How do you cover a greasy patch that is ringed with positive charge? This site, on a reverse transcriptase-related protein from Rhynchospora pubera, presents leucines, phenylalanines and tryptophans among arginines and lysines, and a binder has to accommodate both.

The target: MLALAGKKATPFLFCWHLKVRPSVRLFLLLLFNNRLLTQQQLQRRHISPGSPCVLCSSQAFEDSLHLFFQCPFVNEVWNSIRLVLHAPPLVVSHSVGESLVSSFMALGSDARLRIWLAVTLWYVWTERNNVVFRRSPSSAAATVAKISQEALACLRWL

The starting design, an 82-residue helical minibinder: MFKEFYEYHMKNGHPEIFAELLEEYKDDPEYQQMIRFEFEVLEKMYEEGKDDLSAEEMLEYAIERGNPVAVSFFKKKLEEEQ

Modelled complex:
């Protein structure tokens, strides 16, 4: 049985066992601890007034729970991948940390599916940054292609 | 992409994140040492302009930093890769 139930740091140890690049690992650490600098975190730190999510049309406030678990964009991207892989949908909870843990737990101990999910969340972040900083329109199909390329590269080392 | 991500979160966006995480895990010294090592690796990658380090490079750096938790972890990781 995973040690996730007894320790708040257990998802962090889980991330260290993933065969992903260090930037993806840092991303997951920040995401789990709700320190990824979304508009909500920038607002909390008085750097930004905050603004809505750029990846969907809902006008939902950009926090990590929305961006990575509730947003139609991430769910469209993951649905395209998970249906091919026979993986479950994202599990949404009351917090980003619980949602991250629950979604990885739903994959079981399958290291391949865990890599696919980790890379998926990372490329949702990079696509959000493309929209924000390069003002490119978002593309779920292009994001799936980038995820597939990197996830398959990671799997060579598994 | 790593350089921009690191600068945004660690140098330019909000440098206090590292200190906040170390404080959050102060009562769990094993995990705190892994967090400390992770940020040391990221700083090394940033300074050297690298996007990745191998498990062997991670072990060598953990030994250099005197981090026994990271040394043990990356020794095991390398054994699993054989």
């Amino acid at each position: 049985m995973l040690a996730l139930a007894g320790k708040k740091a257990t998802p962090f140890l889980f991330c260290w066992h993933l065969k992903v690049r260090p930037s993806v690992r840092l991303f997951l650490l920040l995401l789990f601890n709700n320190r990824l600098l979304t508009q909500q975190q920038l607002q909390r730190r008085h750097i930004s007034p905050g603004s809505p999510c750029v990846l969907c049309s809902s006008q939902a406030f950009e926090d990590s729970l929305h961006l990575f678990f509730q947003c139609p964009f991430v769910n469209e991207v993951w649905n395209s991948i998970r249906l091919v892989l026979h993986a479950p949908p994202l599990v949404v909870s009351h917090s980003v940390g619980e949602s991250l843990v629950s979604s990885f737990m739903a994959l079981g101990s399958d290291a391949r599916l865990r890599i696919w999910l980790a890379v998926t969340l990372w490329y949702v972040w990079t696509e959000r940054n493309n929209v924000v900083f390069r003002r490119s329109p978002s593309s779920a199909a292009a994001t799936v292609a980038k995820i597939s390329q990197e996830a398959l590269a990671c799997l060579r080392w598994l | 992409m790593f350089k921009e991500f690191y600068e945004y979160h660690m140098k330019n966006g909000h440098p206090e994140i590292f200190a906040e995480l170390l404080e959050e895990y102060k009562d769990d010294p094993e995990y705190q040492q892994m967090i400390r090592f992770e940020f040391e690796v990221l700083e090394k990658m940033y300074e050297e302009g690298k996007d990745d380090l191998s498990a062997e490079e991670m072990l060598e750096y953990a030994i250099e930093r005197g981090n026994p938790v990271a040394v043990s972890f990356f020794k095991k990781k390398l054994e699993e890769e054989q």

All structures and binding effects here are model predictions, not experimental findings. Each design makes swaps in the parent, the best binder so far. Swapped residues belong to the binder, and the partners they touch belong to the target.

We begin with Ile17 to Glu and Phe73 to Trp. Ile17 rests against Arg35 and Leu37, and Phe73 against Trp16 and His17. Our model estimates that the pair greatly diminishes binding. No reliable bound structure emerges, though a charge beside Leu37 may be costly.

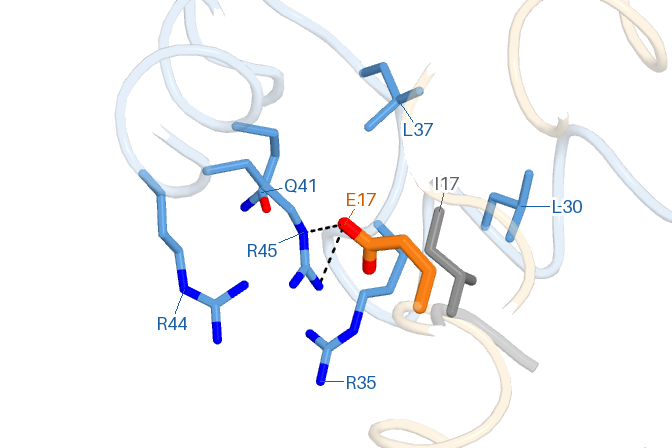
Ile17 to Glu near target Arg35 and Leu37, with the old side chain gray, the new orange and target residues blue. The close-ups each come from a single predicted structure, whose polar contacts are dashed; some don't hold up in repeat predictions, and the text doesn't count them.

Next come Leu53 to Ala and Glu81 to Asp. Leu53, in a loop, grazes Pro22, while Glu81 touches Lys19. The thing to know about this pair is that it strengthens the predicted interaction, so both swaps carry forward. Neither new residue holds a steady contact, but binder Asp51 gains a salt bridge to target Arg21, suggesting an indirect benefit.

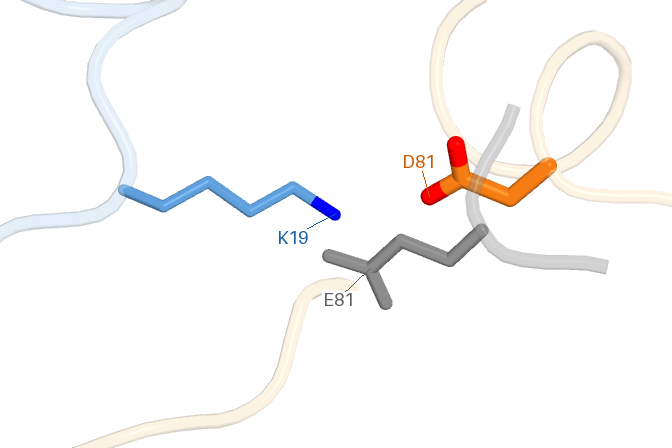
Glu81 to Asp beside target Lys19.

Leu21 to Gln, Glu38 to Phe and Phe73 to Leu follow. Leu21 meets Asn33 and Arg35, Glu38 hydrogen-bonds to Trp16 and pairs with Arg25, and Phe73 also touches Trp16. Compared with the parent, this binder shows a large loss of predicted affinity. It cannot be placed confidently, perhaps because phenylalanine cannot replace Glu38's polar bonds.

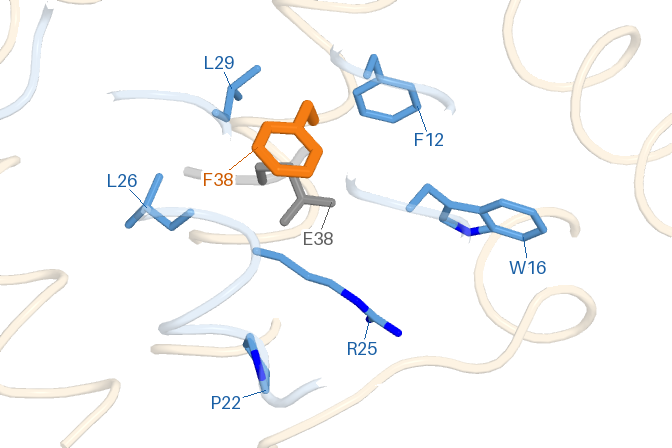
Glu38 to Phe near target Trp16 and Arg25.

Tyr31 to His and Glu47 to Lys both alter helix 3. Tyr31 lies against Ala9 and Phe12 and hydrogen-bonds to Lys8's backbone; Glu47 has no steady partner. This variant is a drop, predicted to bind worse. His31 keeps nonpolar contacts but loses the hydrogen bond, possibly for lack of reach.

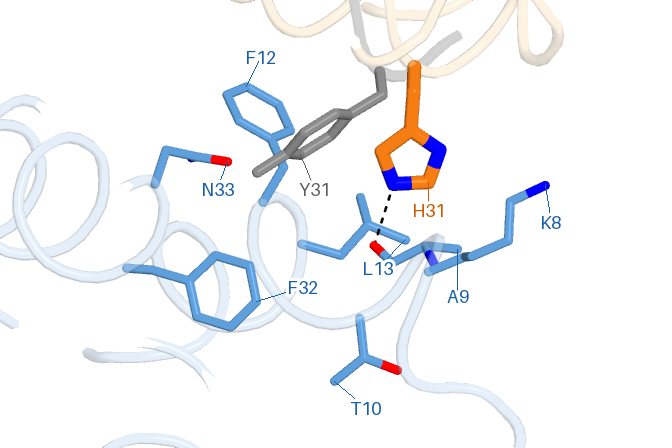
Tyr31 to His near target Lys8, Ala9 and Phe12.

Glu20 to Asp shortens an acid that pairs with Arg35, Arg44 and Arg45, while Glu38 to Ile replaces the partner of Trp16 and Arg25. In this variant, the modelled interaction is greatly weakened. Asp20 reaches only Arg45, and Ile38 touches Phe12 and Trp16 without polar bonds. Lost charge pairing is a likely cause.

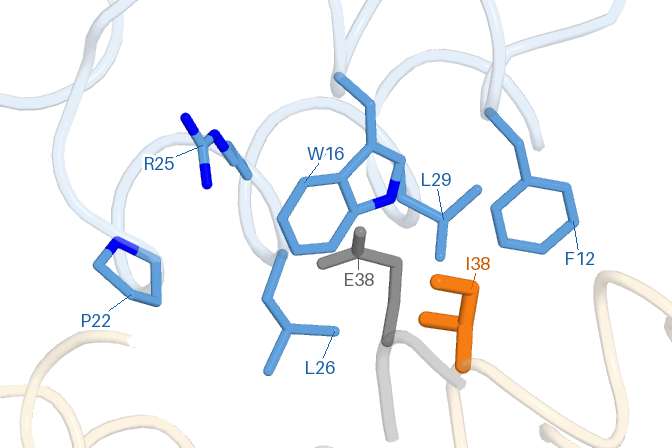
Glu38 to Ile near target Phe12, Trp16 and Arg25.

Glu38 to Asp, Phe39 to Met and Phe73 to Leu change two neighbours of Trp16 and, at position 39, a ring touching Leu26. They render the binder far less potent in the prediction. Asp38 only brushes Leu26 and Leu29, and the other two disengage. Charge alone may be insufficient at position 38.

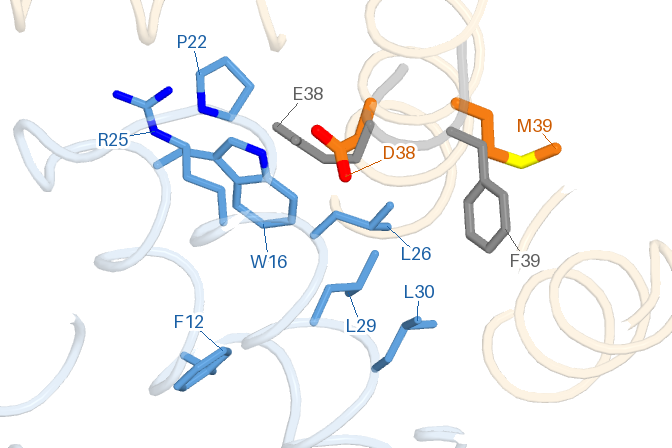
Glu38 to Asp and Phe39 to Met near target Trp16, Arg25 and Leu26.

Now take Tyr8 to Arg, Glu16 to Gln and Tyr31 to Arg. Tyr8 contacts Leu37, Trp125 and Phe133, Glu16 pairs with Arg45, and Tyr31 sits by Phe12. Our model estimates that these swaps sharply diminish binding. Arg8 lands near target Arg128 and Gln16 loses the salt bridge, so added positive charge probably suits this surface poorly.

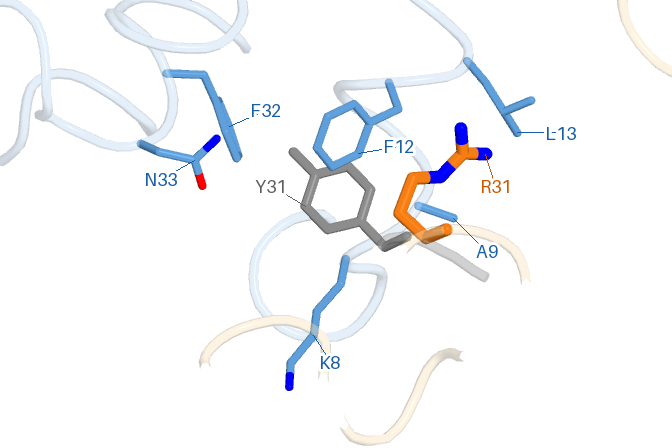
Tyr31 to Arg near target Ala9, Phe12 and Leu13.

Tyr31 to His returns with Asp51 to Thr. Tyr31 bonds to Lys8's backbone, while Asp51 holds Arg21 and Ser23 from a loop. This combination greatly weakens the predicted interaction. Both replacements make only glancing contact, and the steeper fall than with the earlier His31 hints that the loop's acid matters.

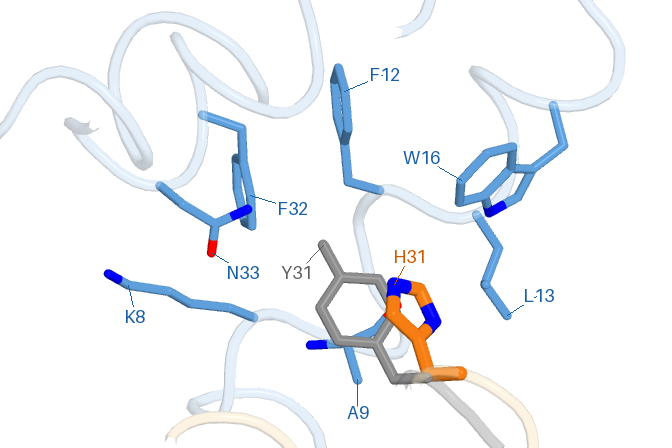
Tyr31 to His near target Leu13 and Trp16.

Tyr8 to Gln comes with Phe18 to Leu. Tyr8 bonds to Leu37's backbone and leans on Trp125 and Phe133; Phe18 has no lasting contact. Compared with the parent, this binder shows a gain in predicted affinity, and both swaps stay. Gln8 hydrogen-bonds to Trp125 and Asn129, which may help, though Leu18, still without a partner, could contribute indirectly.

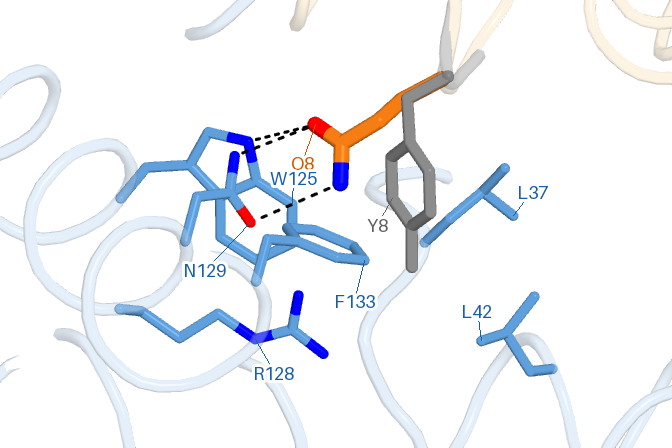
Tyr8 to Gln near target Trp125 and Asn129.

Tyr31 to Glu and Asp51 to Glu replace a ring now touching Pro11, Leu13 and Trp16, and the acid paired with Arg21. This one is a drop, expected to bind far worse. The binder shifts and neither glutamate finds a steady partner. A carboxylate is probably a poor fit for that nonpolar patch.

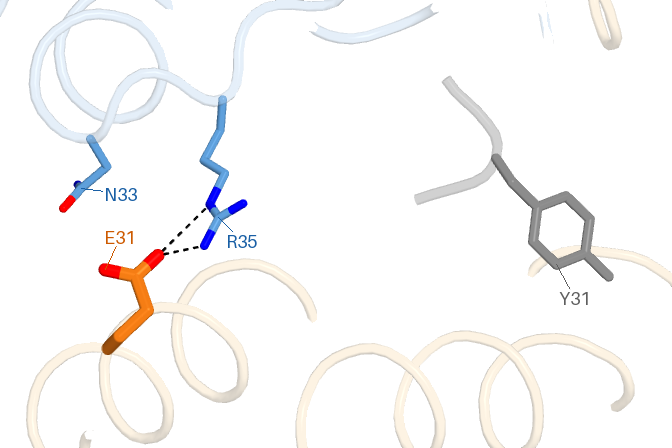
Tyr31 to Glu near target Asn33 and Arg35, with the parent laid onto the new pose.

Another design pairs Tyr31 to Glu, at that same patch, with Lys50 to Ala, at a loop position lacking steady contact. Here the computed interaction is much weakened. Glu31 merely skims Leu13, and binder Glu38 loses its hydrogen bond to target Trp16, adding to the suspicion against Glu31.

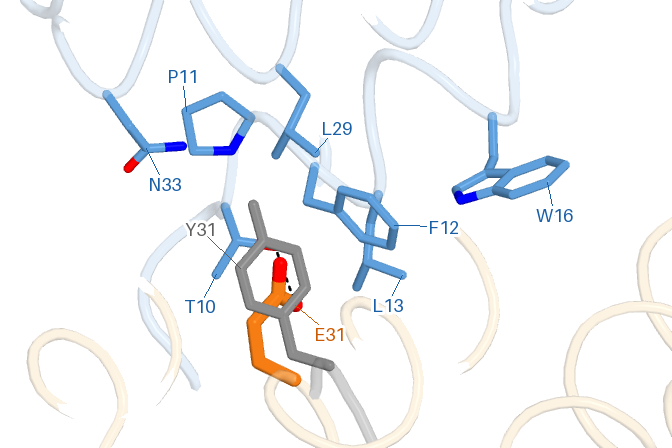
Tyr31 to Glu near target Pro11, Leu13 and Trp16.

Glu20 to Met removes the acid facing Arg35 and Arg45, and Glu38 to Asp shortens the one holding Trp16 and Arg25. Together they render the modelled binder far less potent. No dependable complex results, plausibly because two polar anchors are disturbed at once.

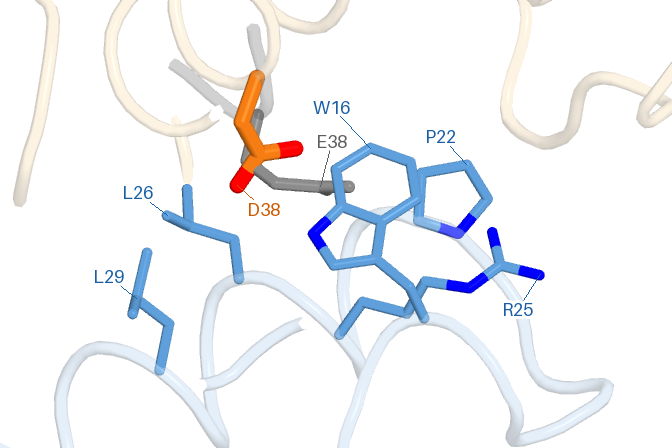
Glu38 to Asp near target Trp16 and Arg25.

Next are His9 to Phe, Phe39 to Arg and Asp51 to Asn. His9 nestles among Leu30, Leu36, Leu37 and Trp125, Phe39 meets Leu26 and Leu30, and Asp51 pairs with Arg21. Our model estimates that the trio severely diminishes binding. Placement is uncertain, but arginine among leucines and a neutralized loop acid are both suspects.

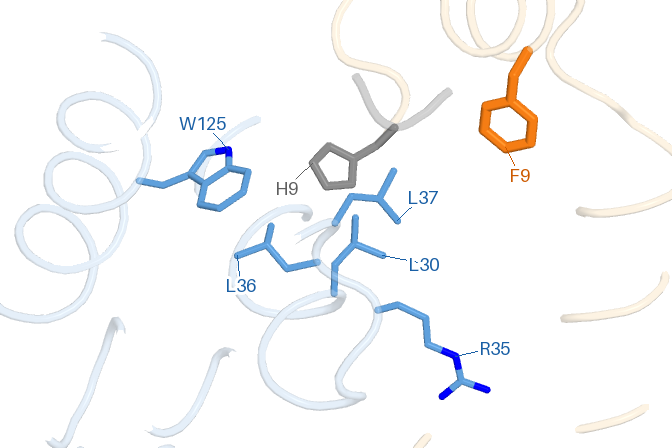
His9 to Phe near target Leu30, Leu37 and Trp125, with the variant laid onto the parent's pose.

Tyr25 to Val and Phe39 to Met replace a hydrogen-bond partner of Asn33 and the ring against Leu26 and Leu30. The thing to know is that they greatly weaken the predicted interaction. The binder sits differently, with neither replacement engaged, so these rings may help set its orientation.

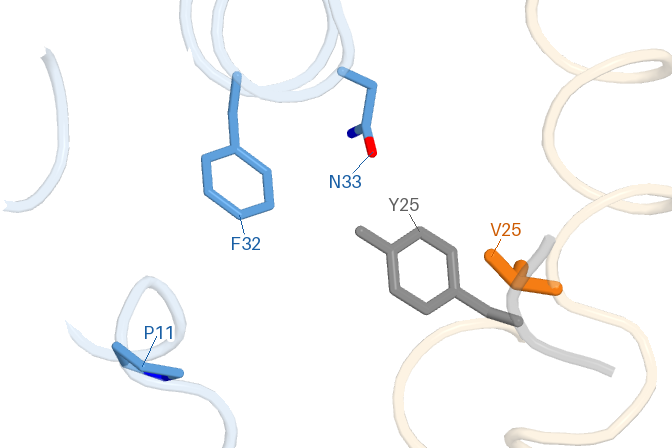
Tyr25 to Val near target Phe32 and Asn33.

Glu24 to Asp and Asp51 to Glu resize the acids paired with Arg35 and Arg21, respectively. Compared with the parent, predicted affinity is about unchanged, and the parent stays. Both salt bridges survive, suggesting that length is flexible here and that Glu51 alone does not explain its earlier design's loss.

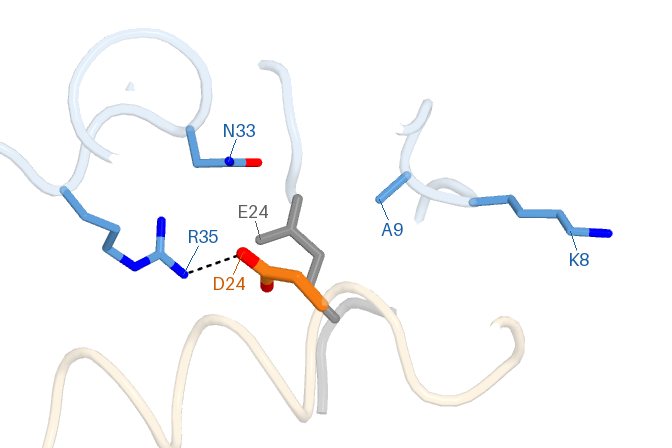
Glu24 to Asp near target Arg35.

Glu4 to Asp accompanies Phe39 to Tyr. Glu4 touches Asn129 and pairs with Arg134, while Phe39 meets Leu26 and Leu30. The prediction is no real gain or loss, so neither is kept. Asp4 retains the salt bridge and Tyr39 still touches Leu26, apparently preserving the chemistry that counts.

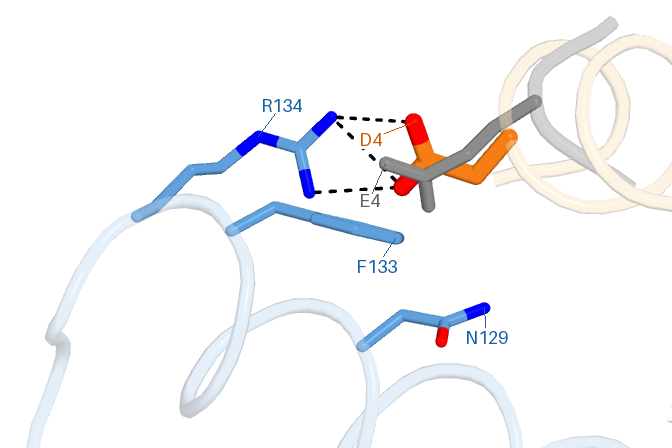
Glu4 to Asp near target Phe133 and Arg134.

Consider His9 to Leu, Leu42 to Asn and Met58 to Gln. His9 sits by Leu30 and bonds to Leu37's backbone, binder Leu42 covers Pro22, Ser23 and Leu26, and Met58 grazes Pro22 and Arg25. In this variant the predicted interaction is strengthened, and it becomes the parent. Leu9 keeps only Leu30, but Asn42 hydrogen-bonds to the backbone of Pro22 and Ser23, and Gln58 to Arg25. These bonds may outweigh those lost at binder positions 8 and 9.

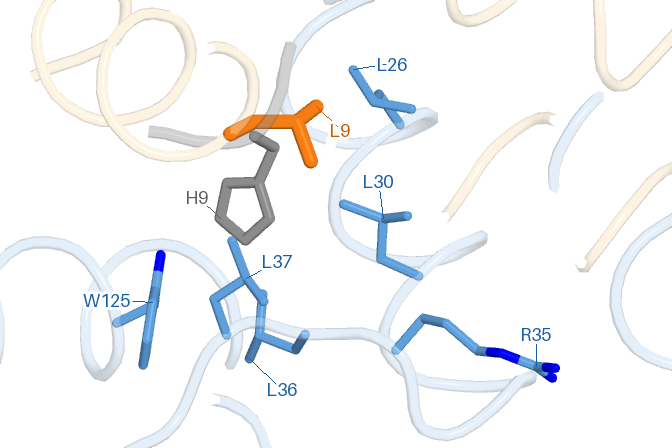
His9 to Leu near target Leu30 and Leu37.

Asn12 to Gln joins Tyr31 to Phe and Met34 to Ala. Asn12 touches target Leu42 and Ile47, Tyr31 covers Ala9, Phe12 and Leu13, and Met34 meets Leu13 and Trp16. The swaps render the binder far less potent in the model. All three positions disengage, and binder Phe5 loses hydrophobic contacts too. The missing hydroxyl or methionine bulk could matter, but neither is tested alone.

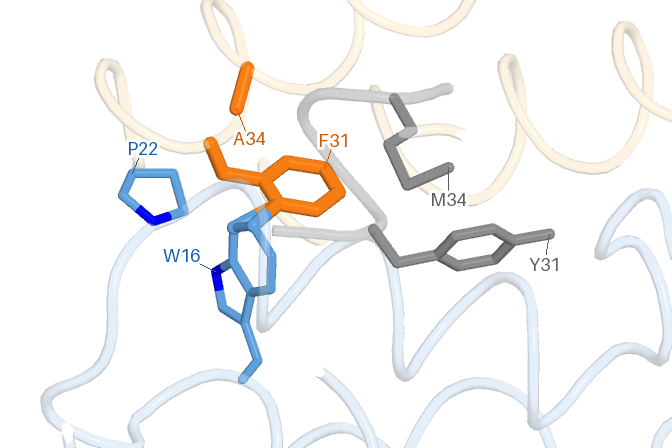
Tyr31 to Phe and Met34 to Ala near target Trp16 and Pro22, with the parent laid onto the new pose.

The best design carries Tyr8 to Gln, His9 to Leu, Phe18 to Leu, Leu42 to Asn, Leu53 to Ala, Met58 to Gln and Glu81 to Asp. It has a confidently modelled interface and is predicted to bind far better than the start.

Its sequence: MFKEFYEQLMKNGHPEILAELLEEYKDDPEYQQMIRFEFEVNEKMYEEGKDDASAEEQLEYAIERGNPVAVSFFKKKLEEDQ

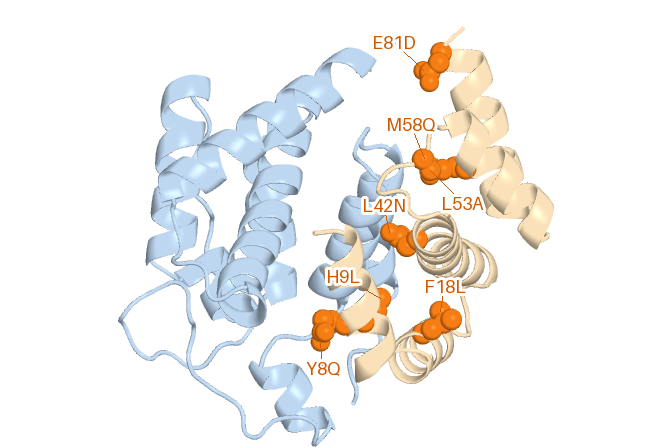
The final complex, with the target pale blue, the binder pale orange and changed side chains as orange spheres.

So what does this target want? The predictions favor hydrophobic contacts edged with acids. Binder Phe5, never swapped, lies among target Leu26, Phe27, Leu30, Trp122 and Trp125, while binder Tyr31, Met34 and Phe73 cover the stretch around target Leu13 and Trp16. Tyrosine is favored at binder positions 25 and 31, and an aromatic ring at 39.

Acids at binder positions 4, 20, 24, 38 and 51 answer the target's arginines. Either length appears acceptable at 4, 24 and 51, whereas glutamate is favored at 20 and 38. Amides at 42 and 58 add hydrogen bonds around target Pro22 and Arg25. Because the swaps come in groups, these preferences remain inferences, but the predictions argue against removing those acids, placing charges on the nonpolar patches, or bringing more positive charge to the rim.